# A minibinder for PTS sugar transporter subunit IIA

The target, PTS sugar transporter subunit IIA from Alcaligenaceae: MVRVVLVMHQPLGSAFAHCAGHVLGCEPDIVLMDITPADSPEDKVIQLQAILAEAPATLVLTDIFGATPFNIARKAVEATQAQGARAELVTGTNLCMIIKALTGPRDNLQELVELVRASGAKGIVSACCTT

The starting binder, 86 residues long: GSGRLSLSELSELFEELLSKHYNPRFSNRALKQFEKFLEALENGEISDEEFQRTRERYRAIFADEDEAFDALFNQIERQFGFKSSQ

Predicted complex (target, then binder):
């Protein structure tokens, strides 16, 4: 089963997990790694690699492309892939993406990635586009 | 819209939504929750406000299945006499 991990600026990952729990009516099956300015990025990469090694496949979701949480996640995911384990990274996360990650097919990482990206994009709607 | 559907028929339509790209653990839990919701509807235990909050939760879950979702929940609104929010 694909594991879902949020790596984001504190407190964003925790807030997303709280909201996802409300929508789903149960404790979300999410691993959280909220990042602060006090954190050592190198230590967080090591910690995240250990988390990724515990599952046969992992989807990592980050907030802002190119920010510190993304760079931590990218390094850990690349190292995990180099060791032959399955991990993927998607950035620019909104709540629609998290809901799909938890409800979608968690036996196929690539299919889940595609569905998560599509759900995120579908969830972005301009009011001017409908009127 | 068709006429009045049984609770079993409404549950079957919900199962069709779940047959898309949803995992079995989530689908089994969601179906049980929906069946309890249908029983509460039949018993007259759901207010307009509770119905709209429940619809919003399911909209967030089934955001990718707009047509099938709306067909089901519009049927429930008509059948149980809730005010349309359109």
């Amino acid at each position: 089963m694909v594991r879902v991990v949020l790596v984001m600026h504190q407190p964003l990952g925790s807030a997303f997990a709280h909201c996802a729990g409300h929508v789903l009516g149960c404790e979300p099956d999410i691993v959280l790694m909220d990042i602060t300015p006090a954190d050592s990025p190198e230590d967080k990469v090591i910690q995240l690699q250990a988390i990724l090694a515990e599952a046969p496949a992992t989807l990592v979701l980050t907030d802002i492309f190119g920010a510190t949480p993304f760079n931590i996640a990218r390094k850990a995911v690349e190292a995990t892939q180099a060791q032959g384990a399955r991990a993927e990274l998607v950035t620019g996360t909104n709540l629609c993406m998290i809901i799909k990650a938890l409800t979608g097919p968690r036996d196929n990482l690539q299919e889940l990635v595609e569905l998560v990206r599509a759900s995120g994009a579908k969830g972005i709607v301009s009011a001017c586009c409908t009127t | 819209g068709s006429g009045r559907l049984s609770l079993s028929e409404l549950s079957e339509l919900f199962e069709e939504l779940l047959s898309k790209h949803y995992n079995p653990r989530f689908s089994n839990r969601a179906l049980k929750q929906f069946e309890k919701f249908l029983e509460a509807l039949e018993n007259g235990e759901i207010s307009d406000e509770e119905f709209q909050r429940t619809r919003e939760r399911y909209r967030a879950i089934f955001a990718d299945e707009d047509e099938a979702f709306d067909a089901l929940f519009n049927q429930i609104e008509r059948q149980f006499g809730f005010k349309s929010s359109q």

The site combined the target's hydrophobic V23 and L24, polar T103 and positively charged K100 and K122, all in helices, with loops containing C26 and G104. All structures and binding outcomes here came from computer prediction rather than experiment. Below, residues belong to the binder unless assigned to the target.

## Contacts around target T103 and V23

The first mutant combined Y22R, F26G and R57A. Both aromatic rings had rested against target T103, and R57 had hydrogen-bonded to the backbone of target V23. Against the starting design, predicted binding was far worse. No reliable pose emerged, perhaps because packing and a hydrogen bond were removed together.

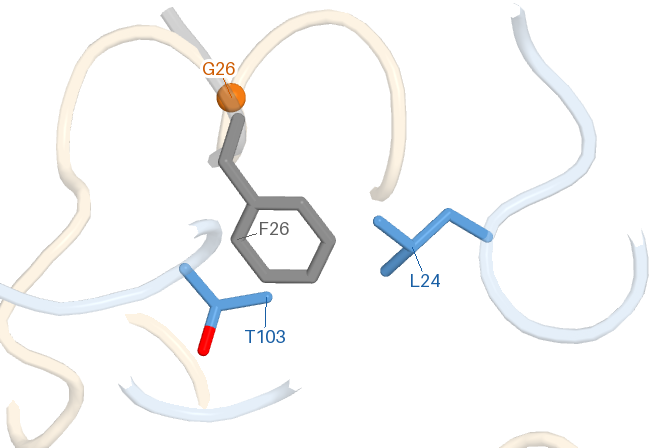
F26G near target L24 and T103, overlaid on the earlier design's pose, with the old side chain gray, the new one orange and target residues blue. Here and below, any dashes link polar atoms that lie close in one sampled model; the text goes by what most predictions agree on, which may be fewer bonds.

Next came H21R, R25N, R57A and A60G. H21 had grazed the target, R25 had formed a salt bridge with target D29, and R57 and A60 had met target V23. The modelled complex appeared much less stable than the starting one. Its placement was uncertain; trimming both neighbors of target V23 may have contributed.

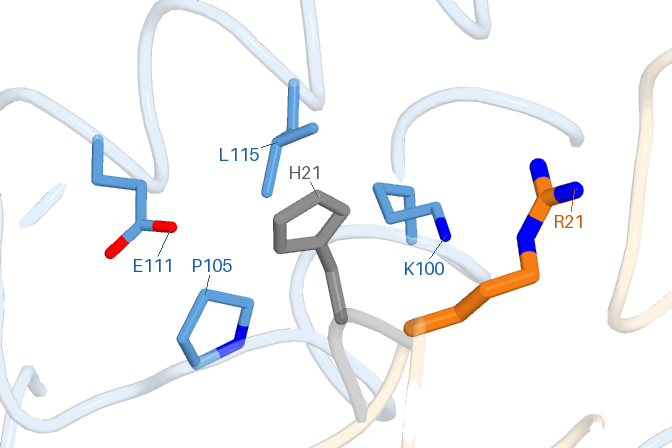
H21R overlaid on the earlier pose, near target K100, P105, E111 and L115.

## The loops after helices 1 and 3

N23V, F26M and D64L changed the asparagine that hydrogen-bonded to the backbone of target L102, T103 and G104, the ring against target T103, and the aspartate paired with target K100. Compared with the start, this mutant showed a large predicted loss of affinity. It had no dependable pose. Valine and leucine side chains could supply neither hydrogen bonds nor charge, a plausible cause.

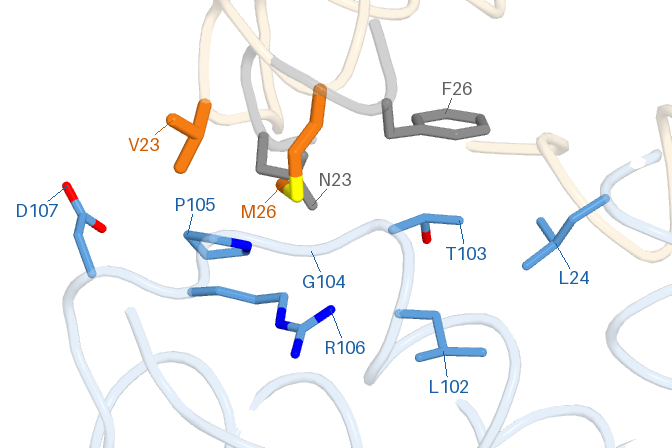
N23V and F26M overlaid on the earlier pose, near target L24 and L102 to D107.

N23Y, F26L, A60N and D64W altered the same contacts, plus the alanine touching target V23. Binding was predicted to be far worse than the starting design's. The arrangement was unresolved, but bulky rings seemed poor substitutes for short polar side chains.

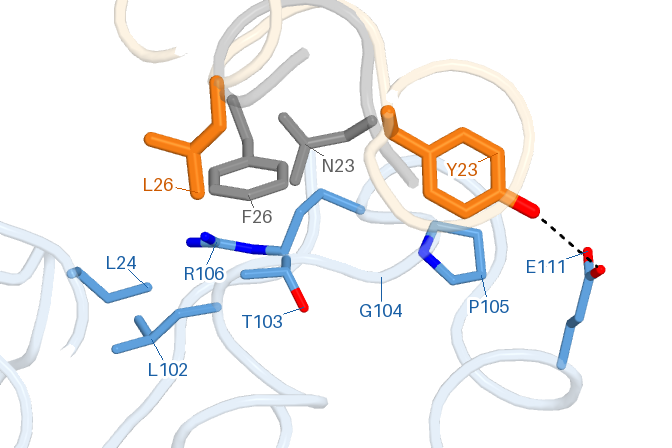
N23Y and F26L near target L24, L102, T103 and G104.

With Y22E, N23K and R57V, replacing a ring against target T103 and two hydrogen-bond donors to the target backbone, the computed complex appeared much less stable than the original. No convincing pose was found. Lysine could donate hydrogen bonds, but probably not with asparagine's geometry.

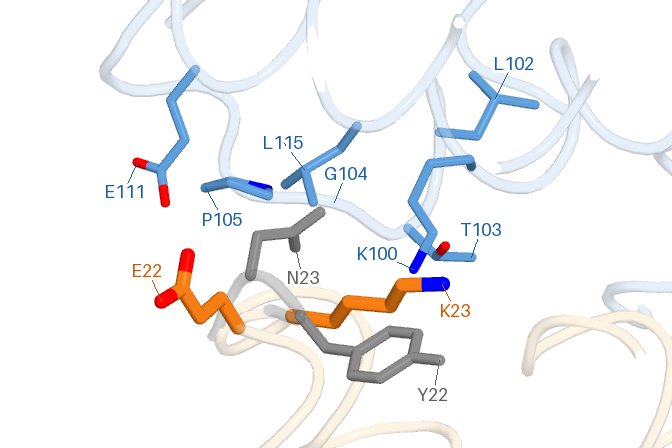
N23K and Y22E overlaid on the earlier pose, near target K100, T103 and G104.

Y22F, R29N and D64H replaced residues touching target T103, C26 and K100, respectively. Predicted affinity fell sharply relative to the start, and the binder could not be placed reliably. Since phenylalanine preserved the ring, the shortened residue 29 or the lost negative charge seemed likelier causes.

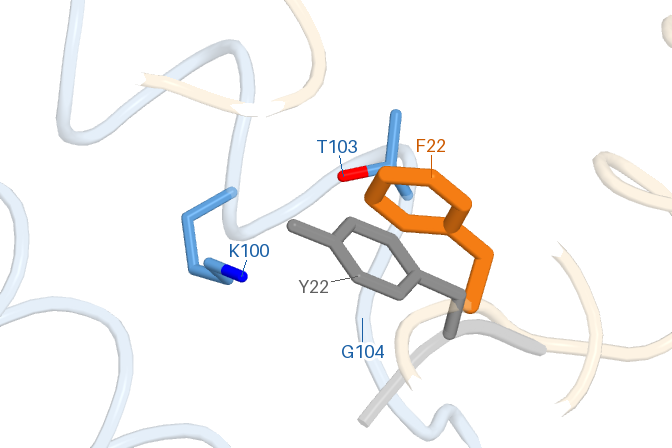
Y22F near target K100, T103 and G104.

Y22A, N23H and R57F revisited the ring on target T103 and the two backbone-binding side chains. Modelled binding was judged far worse than at the start. The pose was again doubtful, possibly because neither new ring could reproduce the original hydrogen bonds.

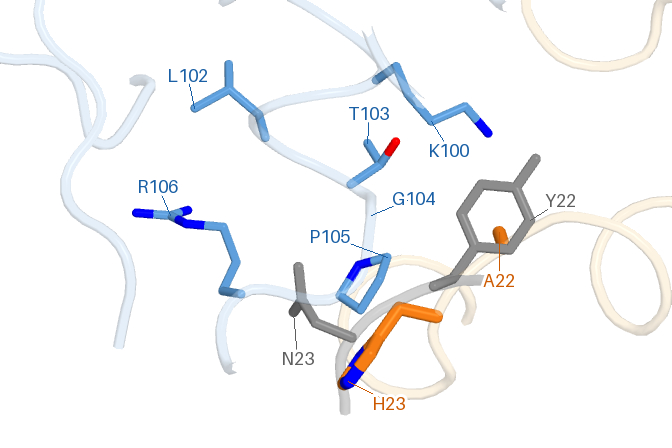
N23H and Y22A near target L102, T103 and G104.

## The faces of helices 2 and 3

F26S and A60L changed the side chains against target T103 and V23, respectively. This complex was predicted to be much less stable than the original and had no settled pose. Either the lost ring or the added bulk could have been responsible.

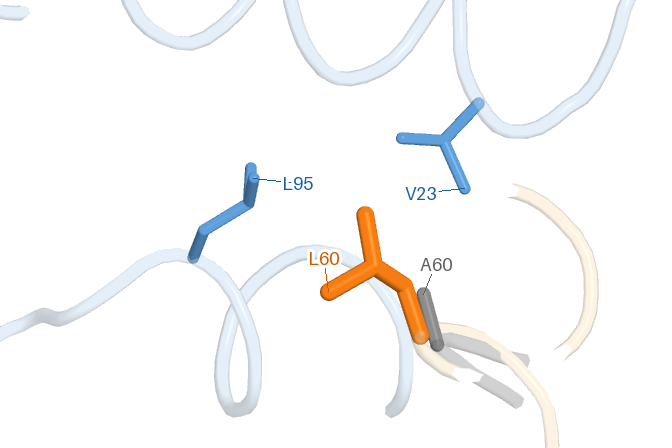
A60L near target V23 and L95.

N23W and F26I replaced the hydrogen-bonding asparagine and the phenylalanine, both beside target T103. The mutant showed a steep drop in computed affinity from the start. Without a trustworthy pose, one could only infer that this patch was sensitive to side-chain shape.

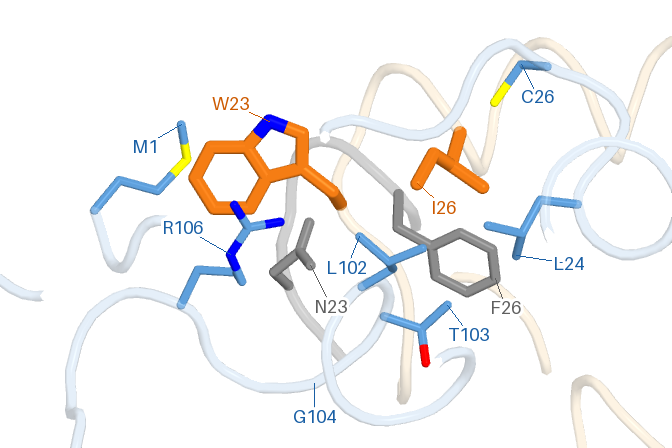
N23W and F26I near target L24, C26, L102 and T103.

## The end of helix 1 and the loop after helix 3

H21N and A63I changed two residues that had only skimmed the target, H21 around its L115 and A63 at its K122. Predicted binding was better than the starting design's, and both mutations were kept. N21 settled against target L115, while R25 lost its contact with target M1. I63 lay against target C96 and K122 and made a backbone hydrogen bond to the latter. The larger hydrocarbon side chain plausibly filled unused space, although its effect was not isolated.

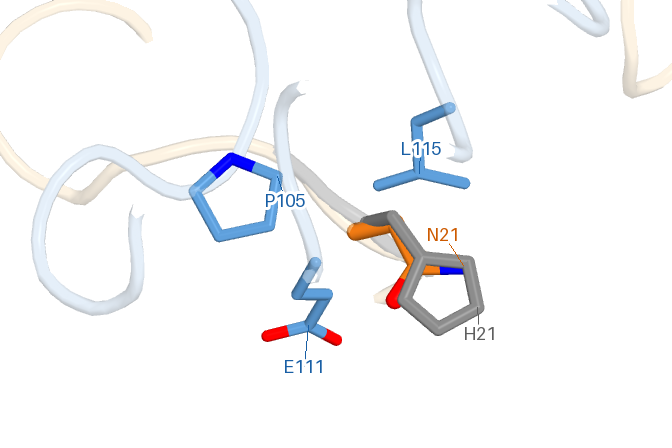
H21N near target P105, E111 and L115.

N21L, Y22G, R53D and A60L followed. N21 had touched target L115, Y22 target T103 and A60, lightly, target V23; R53 had no lasting contact. The modelled complex appeared more stable than the best design so far, and all four were carried forward.

L21 now met target T103, and L60 covered target V23. N23 exchanged its hydrogen bonds to target T103 for packing, and R57 gained contact with target H22. G22 only brushed the target and D53 made no consistent contact, so added hydrophobic packing was a likely benefit. The ring at 22 was dispensable here, and the tolerance of A60L cast suspicion on F26S in the earlier pair.

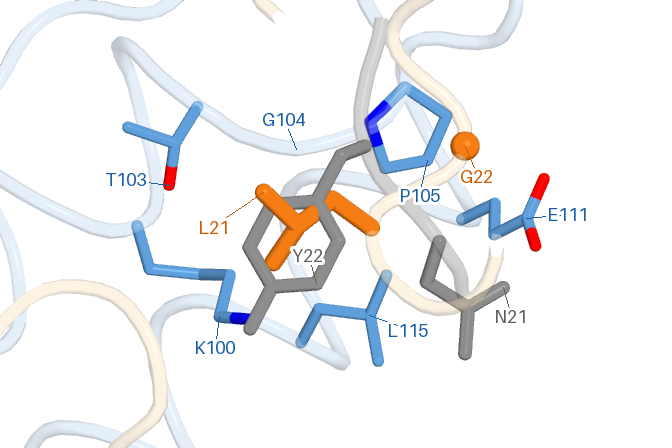
N21L and Y22G near target T103, G104, P105 and L115.

The next mutant carried L21F, Q33M, R57Y and I63L. L21 had touched target T103 and I63 target C96 and K122; Q33 had hydrogen-bonded to the backbone of target G25, and R57 to that of target H22 and V23. Predicted affinity was far below that of the best design so far. No credible pose remained, perhaps because those hydrogen bonds were disrupted.

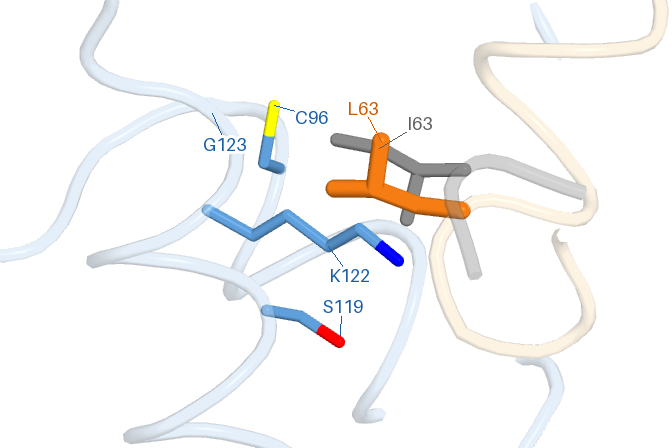
I63L near target C96, S119, K122 and G123.

## The binder's surface and the contacts beside target K122

N28K, E65Q and F69H changed residues without persistent target contacts. Against the best design so far, computed binding was judged better, and all three were retained. The new residues made no lasting contacts either, leaving the gain unexplained by the interface.

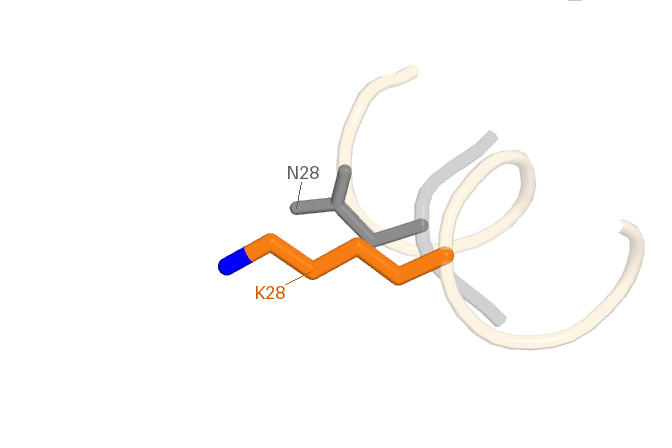
N28K, with no target residue close enough to draw.

F26S, D53T, I63N and D64Q came next. F26 had lain against target L24 and T103, D53 by now hydrogen-bonded to target H22, I63 contacted target C96 and K122, and D64 paired with target K100. The predicted complex appeared much less stable than the best design so far. S26 and Q64 scarcely reached the target, T53 lost its partner, and N63 hydrogen-bonded to target S119. That new bonding apparently could not offset the lost packing and salt bridge.

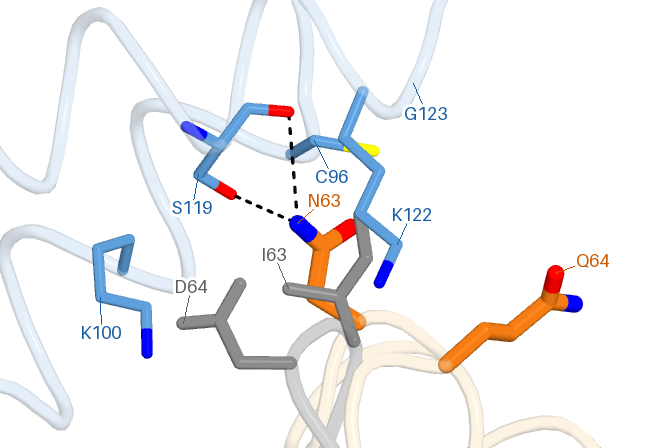
I63N and D64Q near target C96, K100, S119 and K122.

E56D and I76L, at positions with no sustained target contact, left predicted affinity about level with the best design so far and were not adopted. Neither new residue engaged the target, and both preserved the original chemistry, which probably explained the tie.

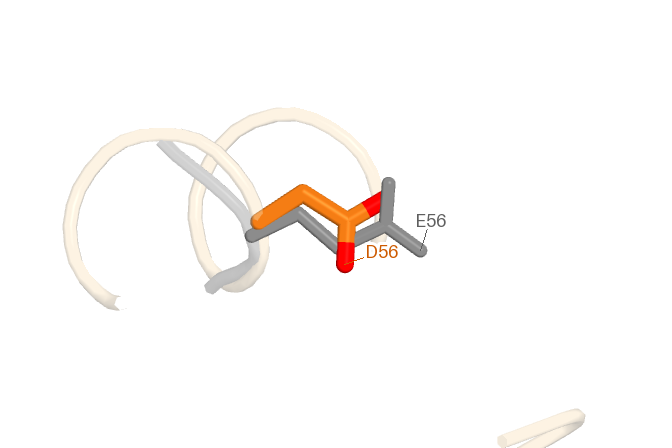
E56D, with no target residue within drawing range.

L21Y, F26M, R29L and I63T changed a leucine now just grazing target T103, the ring against target L24 and T103, the arginine on target C26, and the isoleucine against target C96 and K122. Binding was predicted to be far worse than for the best design so far. Y21 reached target T103 and L29 still met target C26, but M26 shifted from target T103 to C26. T63 kept only its backbone hydrogen bond, and the bonds from N23 to target G104 and D53 to target H22 disappeared. These losses probably outweighed new contacts made by G22 and N23.

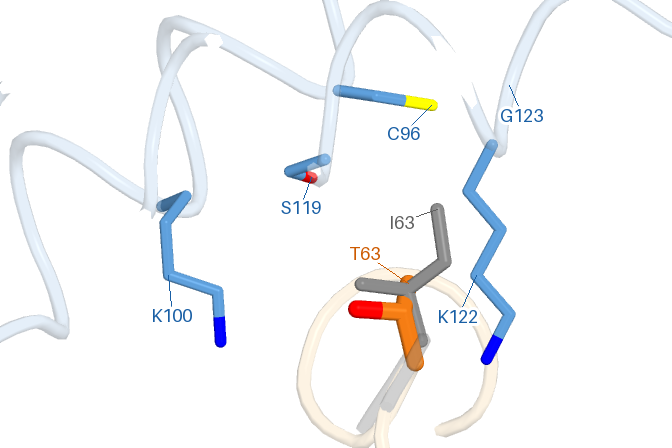
I63T near target C96, K100, S119 and K122.

## What the target wanted

The best design overall carried H21L, Y22G, N28K, R53D, A60L, A63I, E65Q and F69H. It had a confidently modelled interface and was predicted to bind far better than the start.

Its sequence: GSGRLSLSELSELFEELLSKLGNPRFSKRALKQFEKFLEALENGEISDEEFQDTRERYRLIFIDQDEAHDALFNQIERQFGFKSSQ

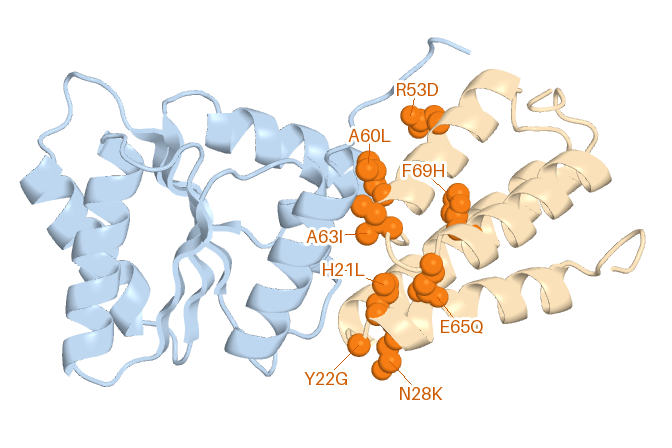
The final complex, with the target pale blue, the binder pale orange and side chains differing from the start as orange spheres.

The predictions favored hydrophobic cover from F26 on target L24 and T103, L60 and I61 around target V23, and I63 against target C96 and K122. They also favored hydrogen-bond donors facing the target backbone: N23 at its L102 and G104, Q33 at its G25, and R57 at its H22 and V23. Acidic D53 and D64 complemented target H22 and K100, while R29 rested on target C26.

Every mutant that replaced N23, F26, R57, D64 or the introduced I63 fared far worse, although none was changed alone. The predictions therefore argued against exchanging these polar anchors for hydrophobic or aromatic groups, removing the ring at 26, or making position 63 polar.